User: The target is a bacterial CENP-V/GFA domain-containing protein.

Target sequence: MESARLTGRCLCGAVHYGSPGPVLFSIVCHCRDCQRASGSGGVPVLGVPKPSFICQGPVKQSRIIGGSGLPAVRNFCGDCGSLLFGTPESAPEMVTIYVGSLDDPALFSPTAVLFVGQRPPWAKLATPLTEHETLPEH

Starting nanobody, numbered sequentially along the chain: QVQLVESGGGLVQAGGSLRLSCAASGFTVKGRSPAWYRQAPGKEREWVAAIVSFLGRTKYADSVKGRFTISRDNAKNTVYLQMNSLKPEDTAVYYCYVSIKEDYWGQGTQVTVSA

Co-folded model of the target and the binder:
């Protein structure tokens, strides 16, 4: 992905992706669905525009109704199971990259933490961030 | 059926301004995250601006920050791109974009900025 600003891959290397950006948002989500889907206390994610996102390899999807009432679609490697990015129907213009799949995870610079009422006590970040009970308020 | 129709393109001198309109039908723009893309001859389509509704924010490509403004008029069901301080490198076909169940693109409107 010659022009890609952001690149990533699964653990086994069979799936790889790229995006020229920009990063539209950068957050940590603590909702229980994200915790269960990832096996973690919260998921660092960043969003990029969908039309410029390119992905190759054996991607499989799981499709679960999320808190918005619309399907949350999670994309994972069909060979190794690595969770790579979301294509949520509640924000269908975006791909939500799971930061652990980035080739350079240091590109992640979170600005906010969502669904803090669902966060387990041990999952607080060391860096203070804006906290929201659900989605950001305007 | 979802449709997006762009208008407002044309020929303009460098330093000038244009306002593009994207009239939407078949859905309401309120609560959606519309975007503008552009494609110059021989180049790939590039993202220009978006309303990111769940953030309540507008976002812009670095090349247009401070010059372009995306907005919407929910009563007219229309998305706008105000383009100020235009440069020859802004010459492109501009597309309105929305994703609902599927991706929808307008047919595009030509913007030509002469030196």
């Amino acid at each position: 992905m010659e022009s890609a600003r952001l690149t990533g891959r699964c653990l086994c290397g069979a799936v790889h992706y790229g995006s020229p950006g920009p990063v539209l948002f950068s957050i940590v989500c603590h909702c229980r669905d994200c915790q269960r889907a990832s096996g973690s206390g919260g998921v660092p994610v960043l969003g990029v525009p969908k039309p410029s996102f390119i992905c190759q390899g054996p991607v499989k999807q799981s499709r679960i109704i999320g808190g918005s009432g619309l399907p949350a679609v999670r994309n994972f490697c069909g060979d190794c199971g690595s969770l790579l990015f979301g294509t949520p129907e509640s924000a269908p213009e975006m791909v939500t990259i799971y930061v652990g799949s980035l080739d350079d995870p240091a590109l992640f610079s979170p600005t906010a933490v969502l669904f803090v009422g669902q966060r387990p006590p041990w999952a607080k970040l060391a860096t203070p961030l804006t906290e929201h009970e659900t989605l950001p308020e305007h | 059926q979802v449709q997006l129709v762009e208008s407002g393109g044309g020929l303009v001198q460098a330093g000038g301004s244009l306002r593009l309109s994207c009239a939407a039908s078949g859905f309401t723009v309120k609560g959606r995250s519309p975007a503008w893309y552009r494609q110059a001859p021989g180049k790939e389509r590039e993202w220009v601006a978006a309303i990111v509704s769940f953030l309540g924010r507008t976002k812009y490509a670095d090349s247009v920050k401070g010059r372009f403004t995306i907005s919407r008029d929910n009563a007219k069901n229309t998305v706008y791109l105000q383009m100020n301080s235009l440069k020859p490198e802004d010459t492109a076909v501009y597309y309105c974009y929305v994703s609902i169940k599927e991706d929808y693109w307008g047919q595009g409107t030509q913007v030509t900025v002469s030196a």

Model: All structures and binding effects here are predicted by computer, not measured.

User: The first mutant is S33→K + S99→W. Binder S33 in CDR1 hydrogen-bonds to target E93, and S99 in CDR3 to target K50 and the P92 backbone. Does the nanobody bind better with these mutations?

Model: No, it is predicted to bind far worse, and the starting design remains the current lead. No reliable bound arrangement emerges. Two large side chains may not fit where the serines sit, though either could be responsible.

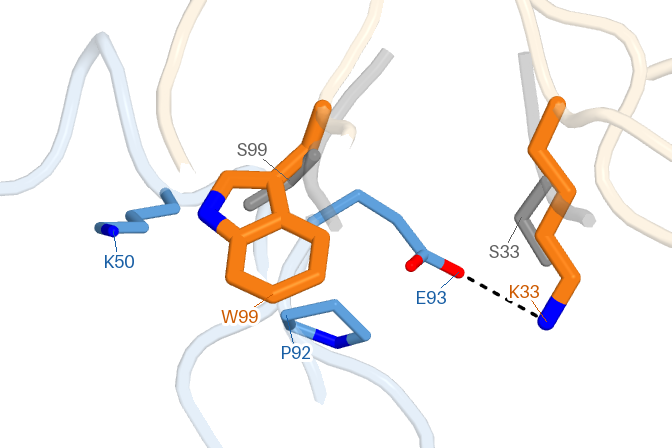
S33→K + S99→W near target K50, P92 and E93, with old side chains gray, new ones orange and target residues blue. Dashes in these pictures mark polar contacts in a single prediction; some don't hold up in repeat predictions, and the text doesn't count them.

User: Binder S53 in CDR2 grazes target H138, while D103 in CDR3 forms a salt bridge with target K50. Any binding benefit from S53→T + D103→E?

Model: None. The pair is a predicted liability and is dropped. T53 has no lasting contact, and E103 only brushes target K50 and P51. Glutamate keeps the charge, but its extra length may spoil the salt bridge. A cost from T53 cannot be excluded.

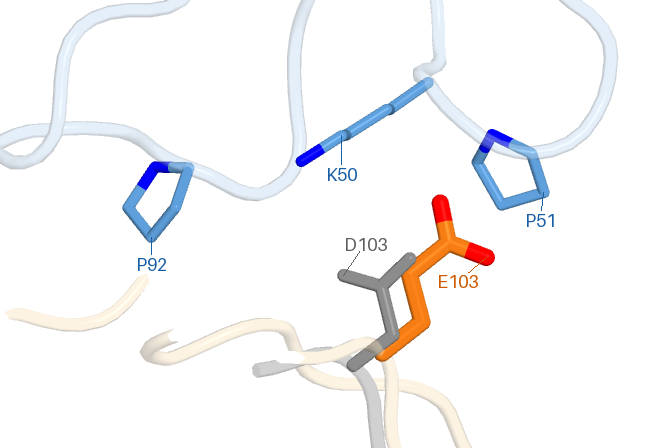
D103→E with target K50, P51 and P92.

User: How should S33→N + K101→E rank against the current lead? Binder S33 hydrogen-bonds to target E93, and K101 in CDR3 has no stable contact.

Model: Above it in predicted binding, so this becomes the current lead. N33 bonds to target E93 through both side chain and backbone, adds a hydrogen bond to the S90 backbone, and rests against A91 and M94. Binder L55 also gains contact with target P136. The amide's longer reach is a plausible cause, but E101, though it makes no stable contact, may contribute.

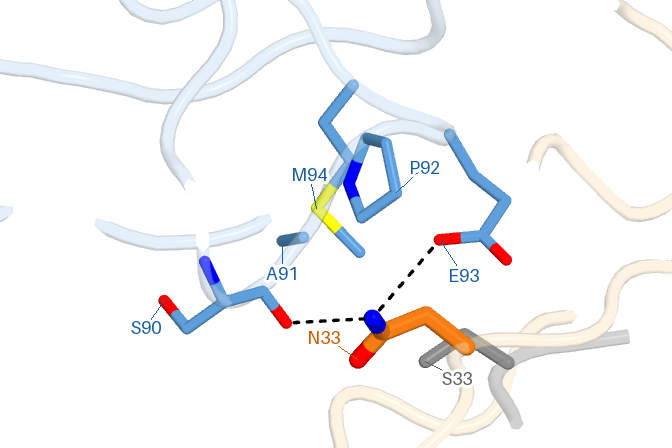
S33→N with target residues S90 through M94.

User: Binder R32 in CDR1 lightly contacts target E93, and D103 pairs with target K50. Any binding penalty from R32→M + D103→N?

Model: Yes, a large predicted penalty, with no dependable model of the complex. Each mutation removes a charge near an opposite one on the target. Losing the salt bridge is a likely cause, although the pair does not isolate it.

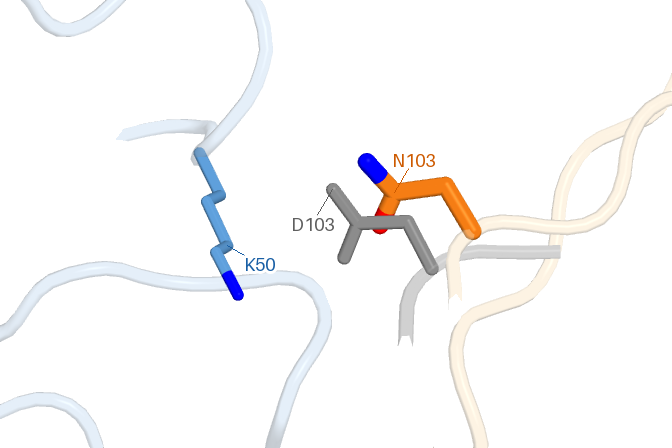
D103→N with target K50.

User: Binder L55 in CDR2 lies against target F25 and P136. Is binding better with L55→W?

Model: No, it is predicted to be worse, so leucine stays. Tryptophan keeps target P136 and reaches I27 and A112, but leaves F25. The fit of leucine against that aromatic ring may be worth more than the larger side chain's new contacts.

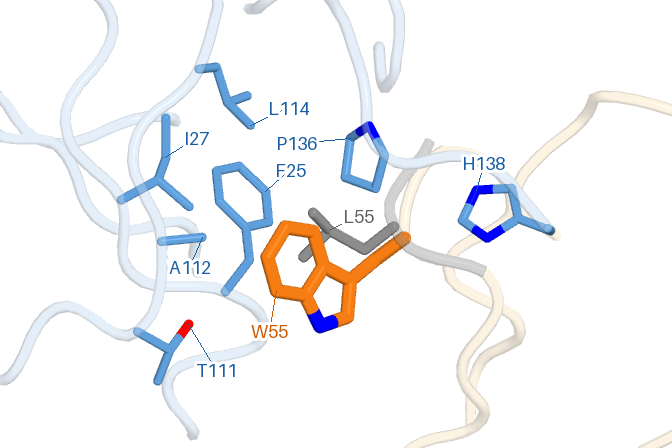
L55→W with target residues including F25, I27, A112 and P136.

User: Binder K59 in CDR2 leans on target L24. Any benefit from K59→E?

Model: No predicted benefit and no harm, so the current lead keeps lysine. Glutamate only skims target L24. Since reversing the charge changes so little, neither the charge nor that contact seems decisive.

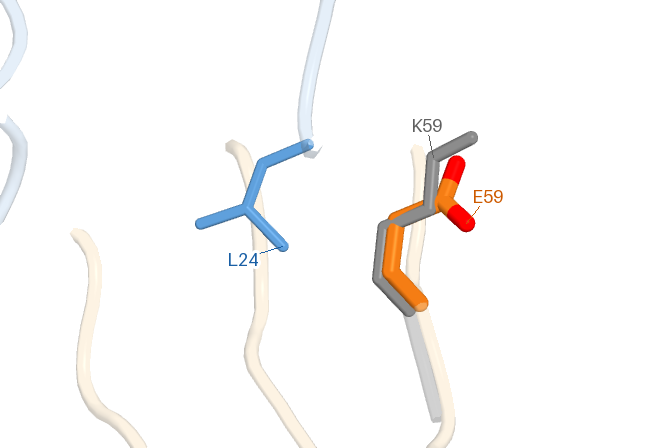
K59→E with target L24.

User: In CDR1, binder G31 grazes target S90, while N33 bonds to target S90 and E93 and touches A91 and M94. Where does G31→T + N33→T rank?

Model: Below the current lead in predicted binding. T31 has no persistent contact. T33 keeps the backbone bond to target E93 and still touches M94, but loses the other hydrogen bonds. Threonine may be too short to replace the amide, and replacing the flexible glycine could also hurt.

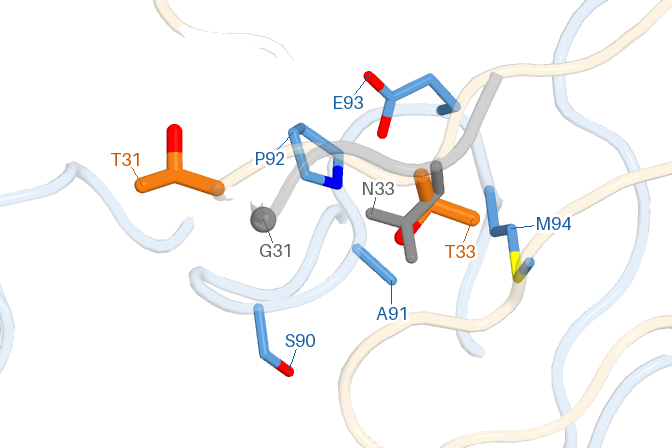
G31→T + N33→T with target residues S90 through M94.

User: Any penalty from N33→D + Y97→F? Binder N33 bonds to target S90 and E93, and Y97 in CDR3 sits against target P51 and E93.

Model: Yes, a heavy computed penalty, and the nanobody cannot be placed with confidence. Aspartate would lose the amide's hydrogen-bond donor and put a negative charge beside target E93. That could explain it, but the missing tyrosine hydroxyl may matter too.

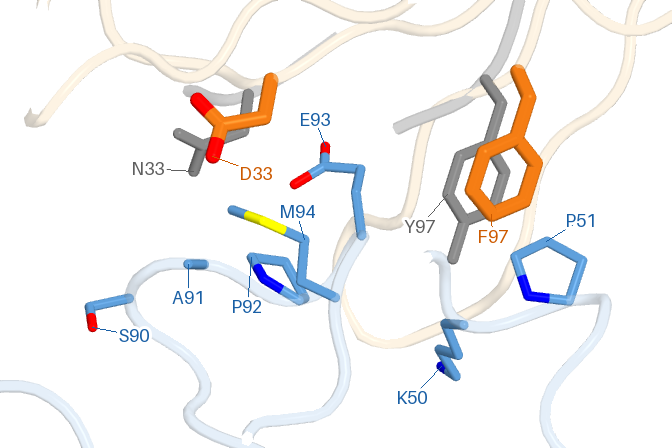
N33→D + Y97→F with target K50, P51 and S90 through M94.

User: Binder L55 contacts target F25 and P136, and S99 hydrogen-bonds to target K50, P92 and E93. Does L55→D + S99→H bind better?

Model: No, predicted binding is far worse, with no trustworthy complex to inspect. Aspartate would bring charge to a nonpolar patch, while the histidine ring may crowd the serine's site. Their effects cannot be separated here.

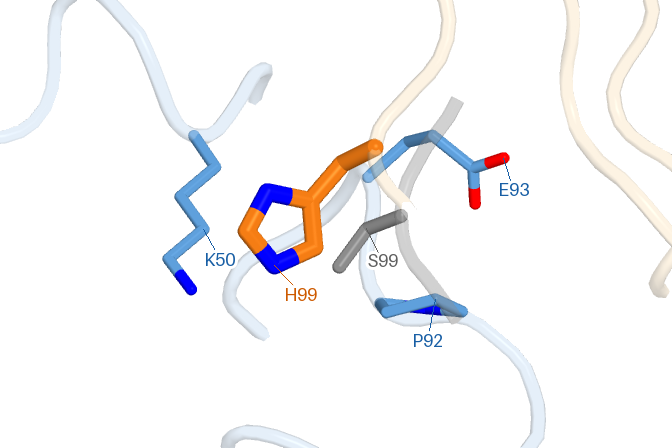
S99→H with target K50, P92 and E93.

User: Any benefit from S99→K alone, replacing the binder serine that bonds to target K50, P92 and E93?

Model: None. It is a severe predicted liability and yields no convincing binding mode. Although target E93 offers an opposite charge, lysine probably needs more room than is available and may be repelled by target K50.

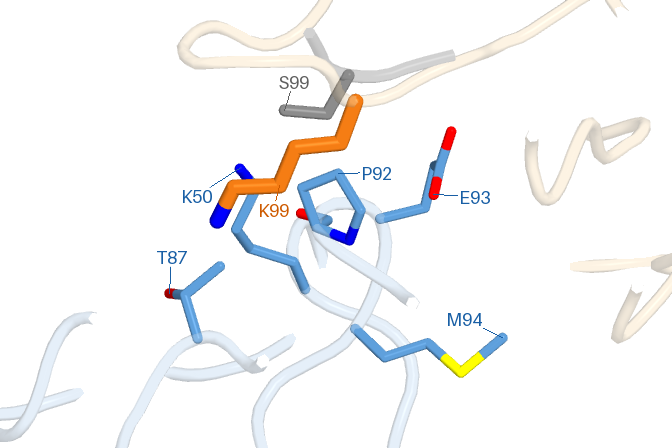
S99→K laid onto the earlier design's pose, with target residues including K50, P92 and E93.

User: Binder V98 in CDR3 just brushes target E93, next to S99 and its bonds to target K50, P92 and E93. How does V98→K + S99→H rank?

Model: Far below the current lead in predicted binding, without a reliable structure. Both mutants containing H99 fare badly, which casts suspicion on histidine, but each carries another mutation that could do the damage.

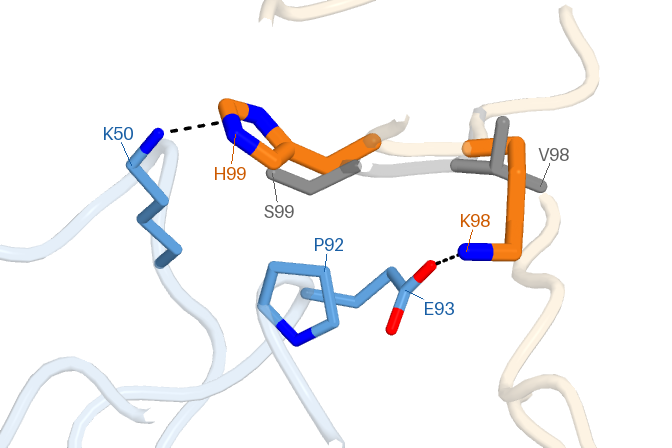
V98→K + S99→H with target K50, P92 and E93.

User: In the current lead, G56 in CDR2 makes only marginal contact with target H138. Any penalty from G56→Y?

Model: None; it is a predicted bonus, and this mutant becomes the current lead. Tyrosine lies along target P136, E137 and H138 and hydrogen-bonds to the E137 backbone. As the only mutation, it earns the credit, probably because its ring covers surface that glycine cannot reach.

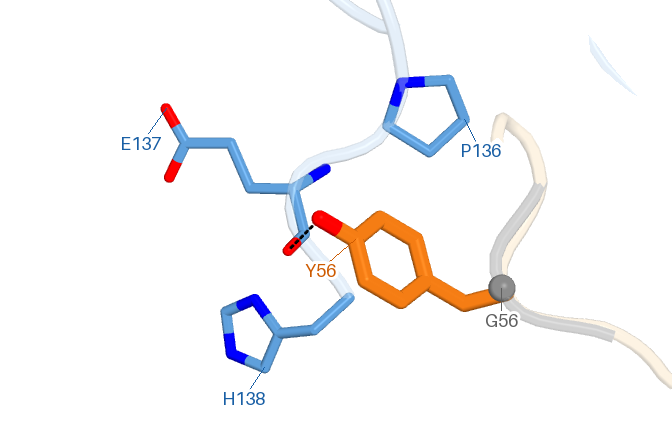
G56→Y with target P136, E137 and H138.

User: Binder S99 now hydrogen-bonds to target K50, touches P92 and E93, and bonds to E93 through its own backbone. Is binding better with S99→N?

Model: No, it is predicted to be about the same, so serine stays. Asparagine loses the bond to target K50 but keeps the other contacts. This suggests that a compact, neutral side chain matters more than that particular bond.

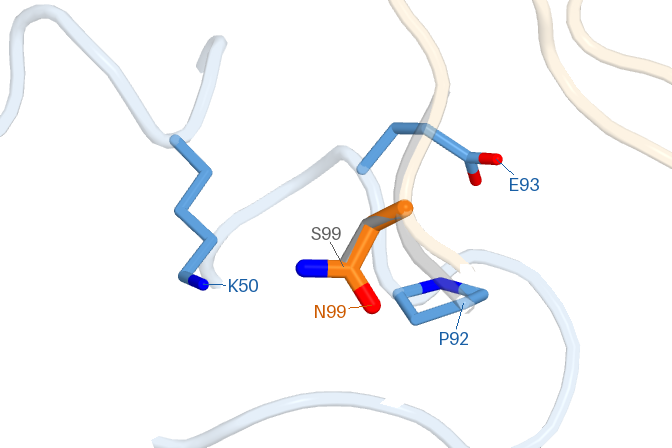
S99→N with target K50, P92 and E93.

User: Binder R32 skims target E93, and V52 in CDR2 rests on target M94. Any benefit from R32→Y + V52→I?

Model: None. The pair is a liability in the predictions. Y32 meets target P92 and I52 adds target L24, while binder N33 loses contact with target A91. The added bulk may shift CDR1, or the arginine may be missed; neither mutation can be singled out.

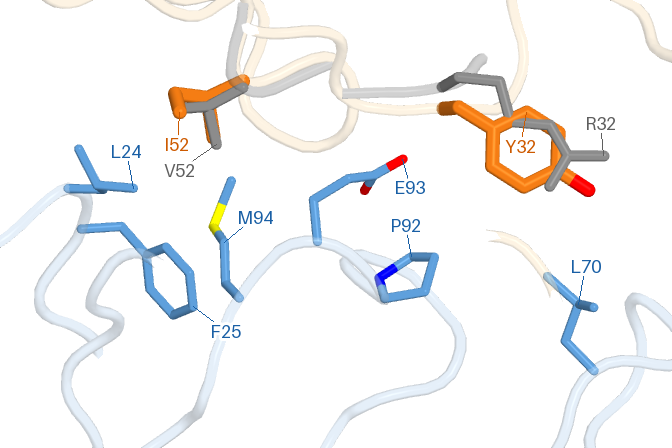
R32→Y + V52→I with target residues including L24, P92, E93 and M94.

User: How does R32→G rank on its own, given that this binder arginine hardly reaches target E93?

Model: Below the current lead in modelled binding. Glycine makes no lasting contact, but so faint a lost contact does not explain the result. Arginine might attract target E93 from a distance or support the loop's shape.

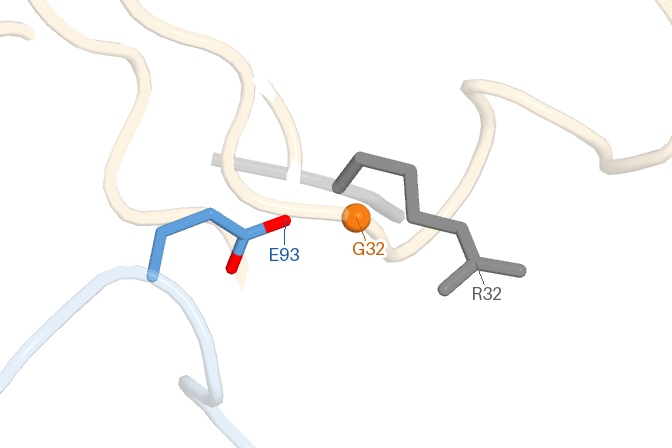
R32→G with target E93.

User: Any penalty from S99→R, where the binder's serine bonds to target K50 and E93 and sits against P92?

Model: Yes, a large predicted one. Arginine keeps the backbone bond to target E93 but brings positive charge close to K50. Binder N33 loses its bond to target S90, and binder F54 loses contact with target S90 and A91. Repulsion and bulk probably disturb the neighbouring interface together.

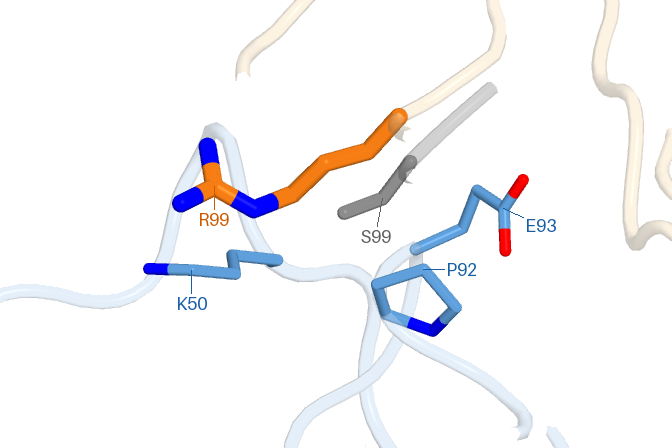
S99→R with target K50, P92 and E93.

User: Binder I51 in CDR2 has only a glancing contact with target M94. Does I51→Y improve binding?

Model: No, the prediction is about the same, and isoleucine is retained. Tyrosine also just grazes target M94, so its ring apparently adds nothing to the interface.

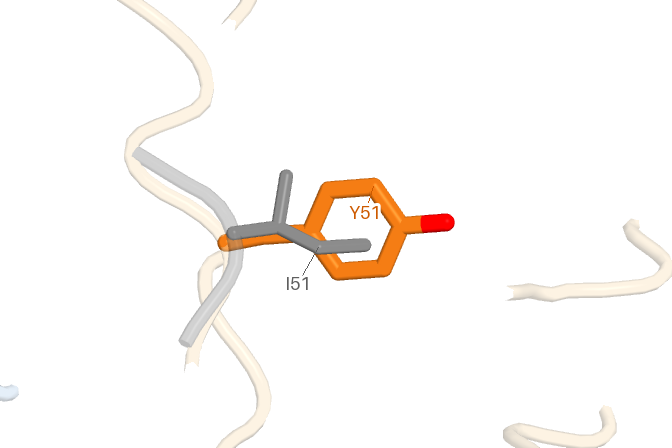
I51→Y, with no target residue close enough to be drawn.

User: Binder Y97 presses against target P51 and E93. Any benefit from Y97→N?

Model: None. It is a major predicted liability, leaving no credible bound structure. A small amide probably cannot replace the broad surface that an aromatic ring offers to the target's proline.

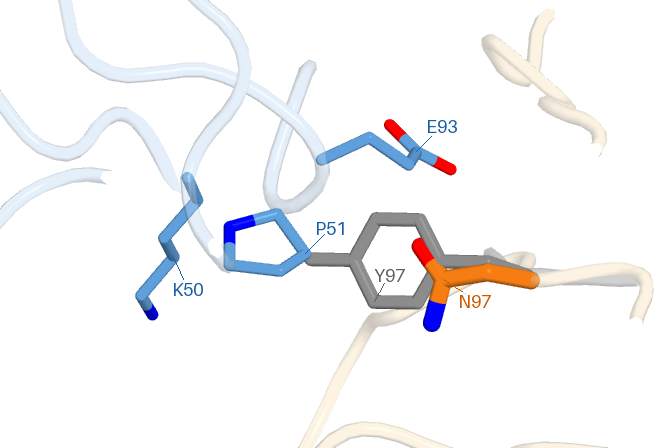
Y97→N with target K50, P51 and E93.

User: Which design is best overall?

Model: The one carrying S33→N + G56→Y + K101→E. Its predicted binding is far better than the starting design's, and its interface is modelled with moderate confidence.

Final sequence: QVQLVESGGGLVQAGGSLRLSCAASGFTVKGRNPAWYRQAPGKEREWVAAIVSFLYRTKYADSVKGRFTISRDNAKNTVYLQMNSLKPEDTAVYYCYVSIEEDYWGQGTQVTVSA

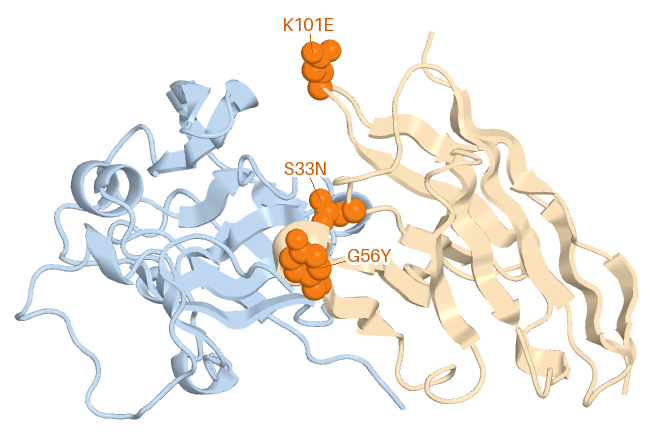
The whole final complex, with the target pale blue, the binder pale orange and the side chains from S33→N + G56→Y + K101→E as orange spheres.

User: What does this target want from a binder?

Model: At the target's S90 to M94 stretch, the predictions favor compact, neutral hydrogen-bonding side chains: serine or asparagine at binder position 99, and asparagine at 33, though the evidence for 33 comes from paired mutations. Beside target P51 and K50, they favor tyrosine at binder position 97 and, again from pairs, a salt-bridging aspartate at 103.

In CDR2, they favor leucine at 55 against target F25 and tyrosine at 56 along target P136 to H138. Binder F54 also meets target F25, while framework Y37 and W105 contact target P51 and framework W47 covers target P22, L24 and P49. No mutant tests those four aromatics.

Binder positions 51 and 59 tolerate the replacements tried. The predictions argue against long, positively charged side chains at 99, and probably rings there too, as well as tryptophan at 55, asparagine at 97 and giving up R32. Aspartate at 33 or 55 also looks risky, although neither is tested alone.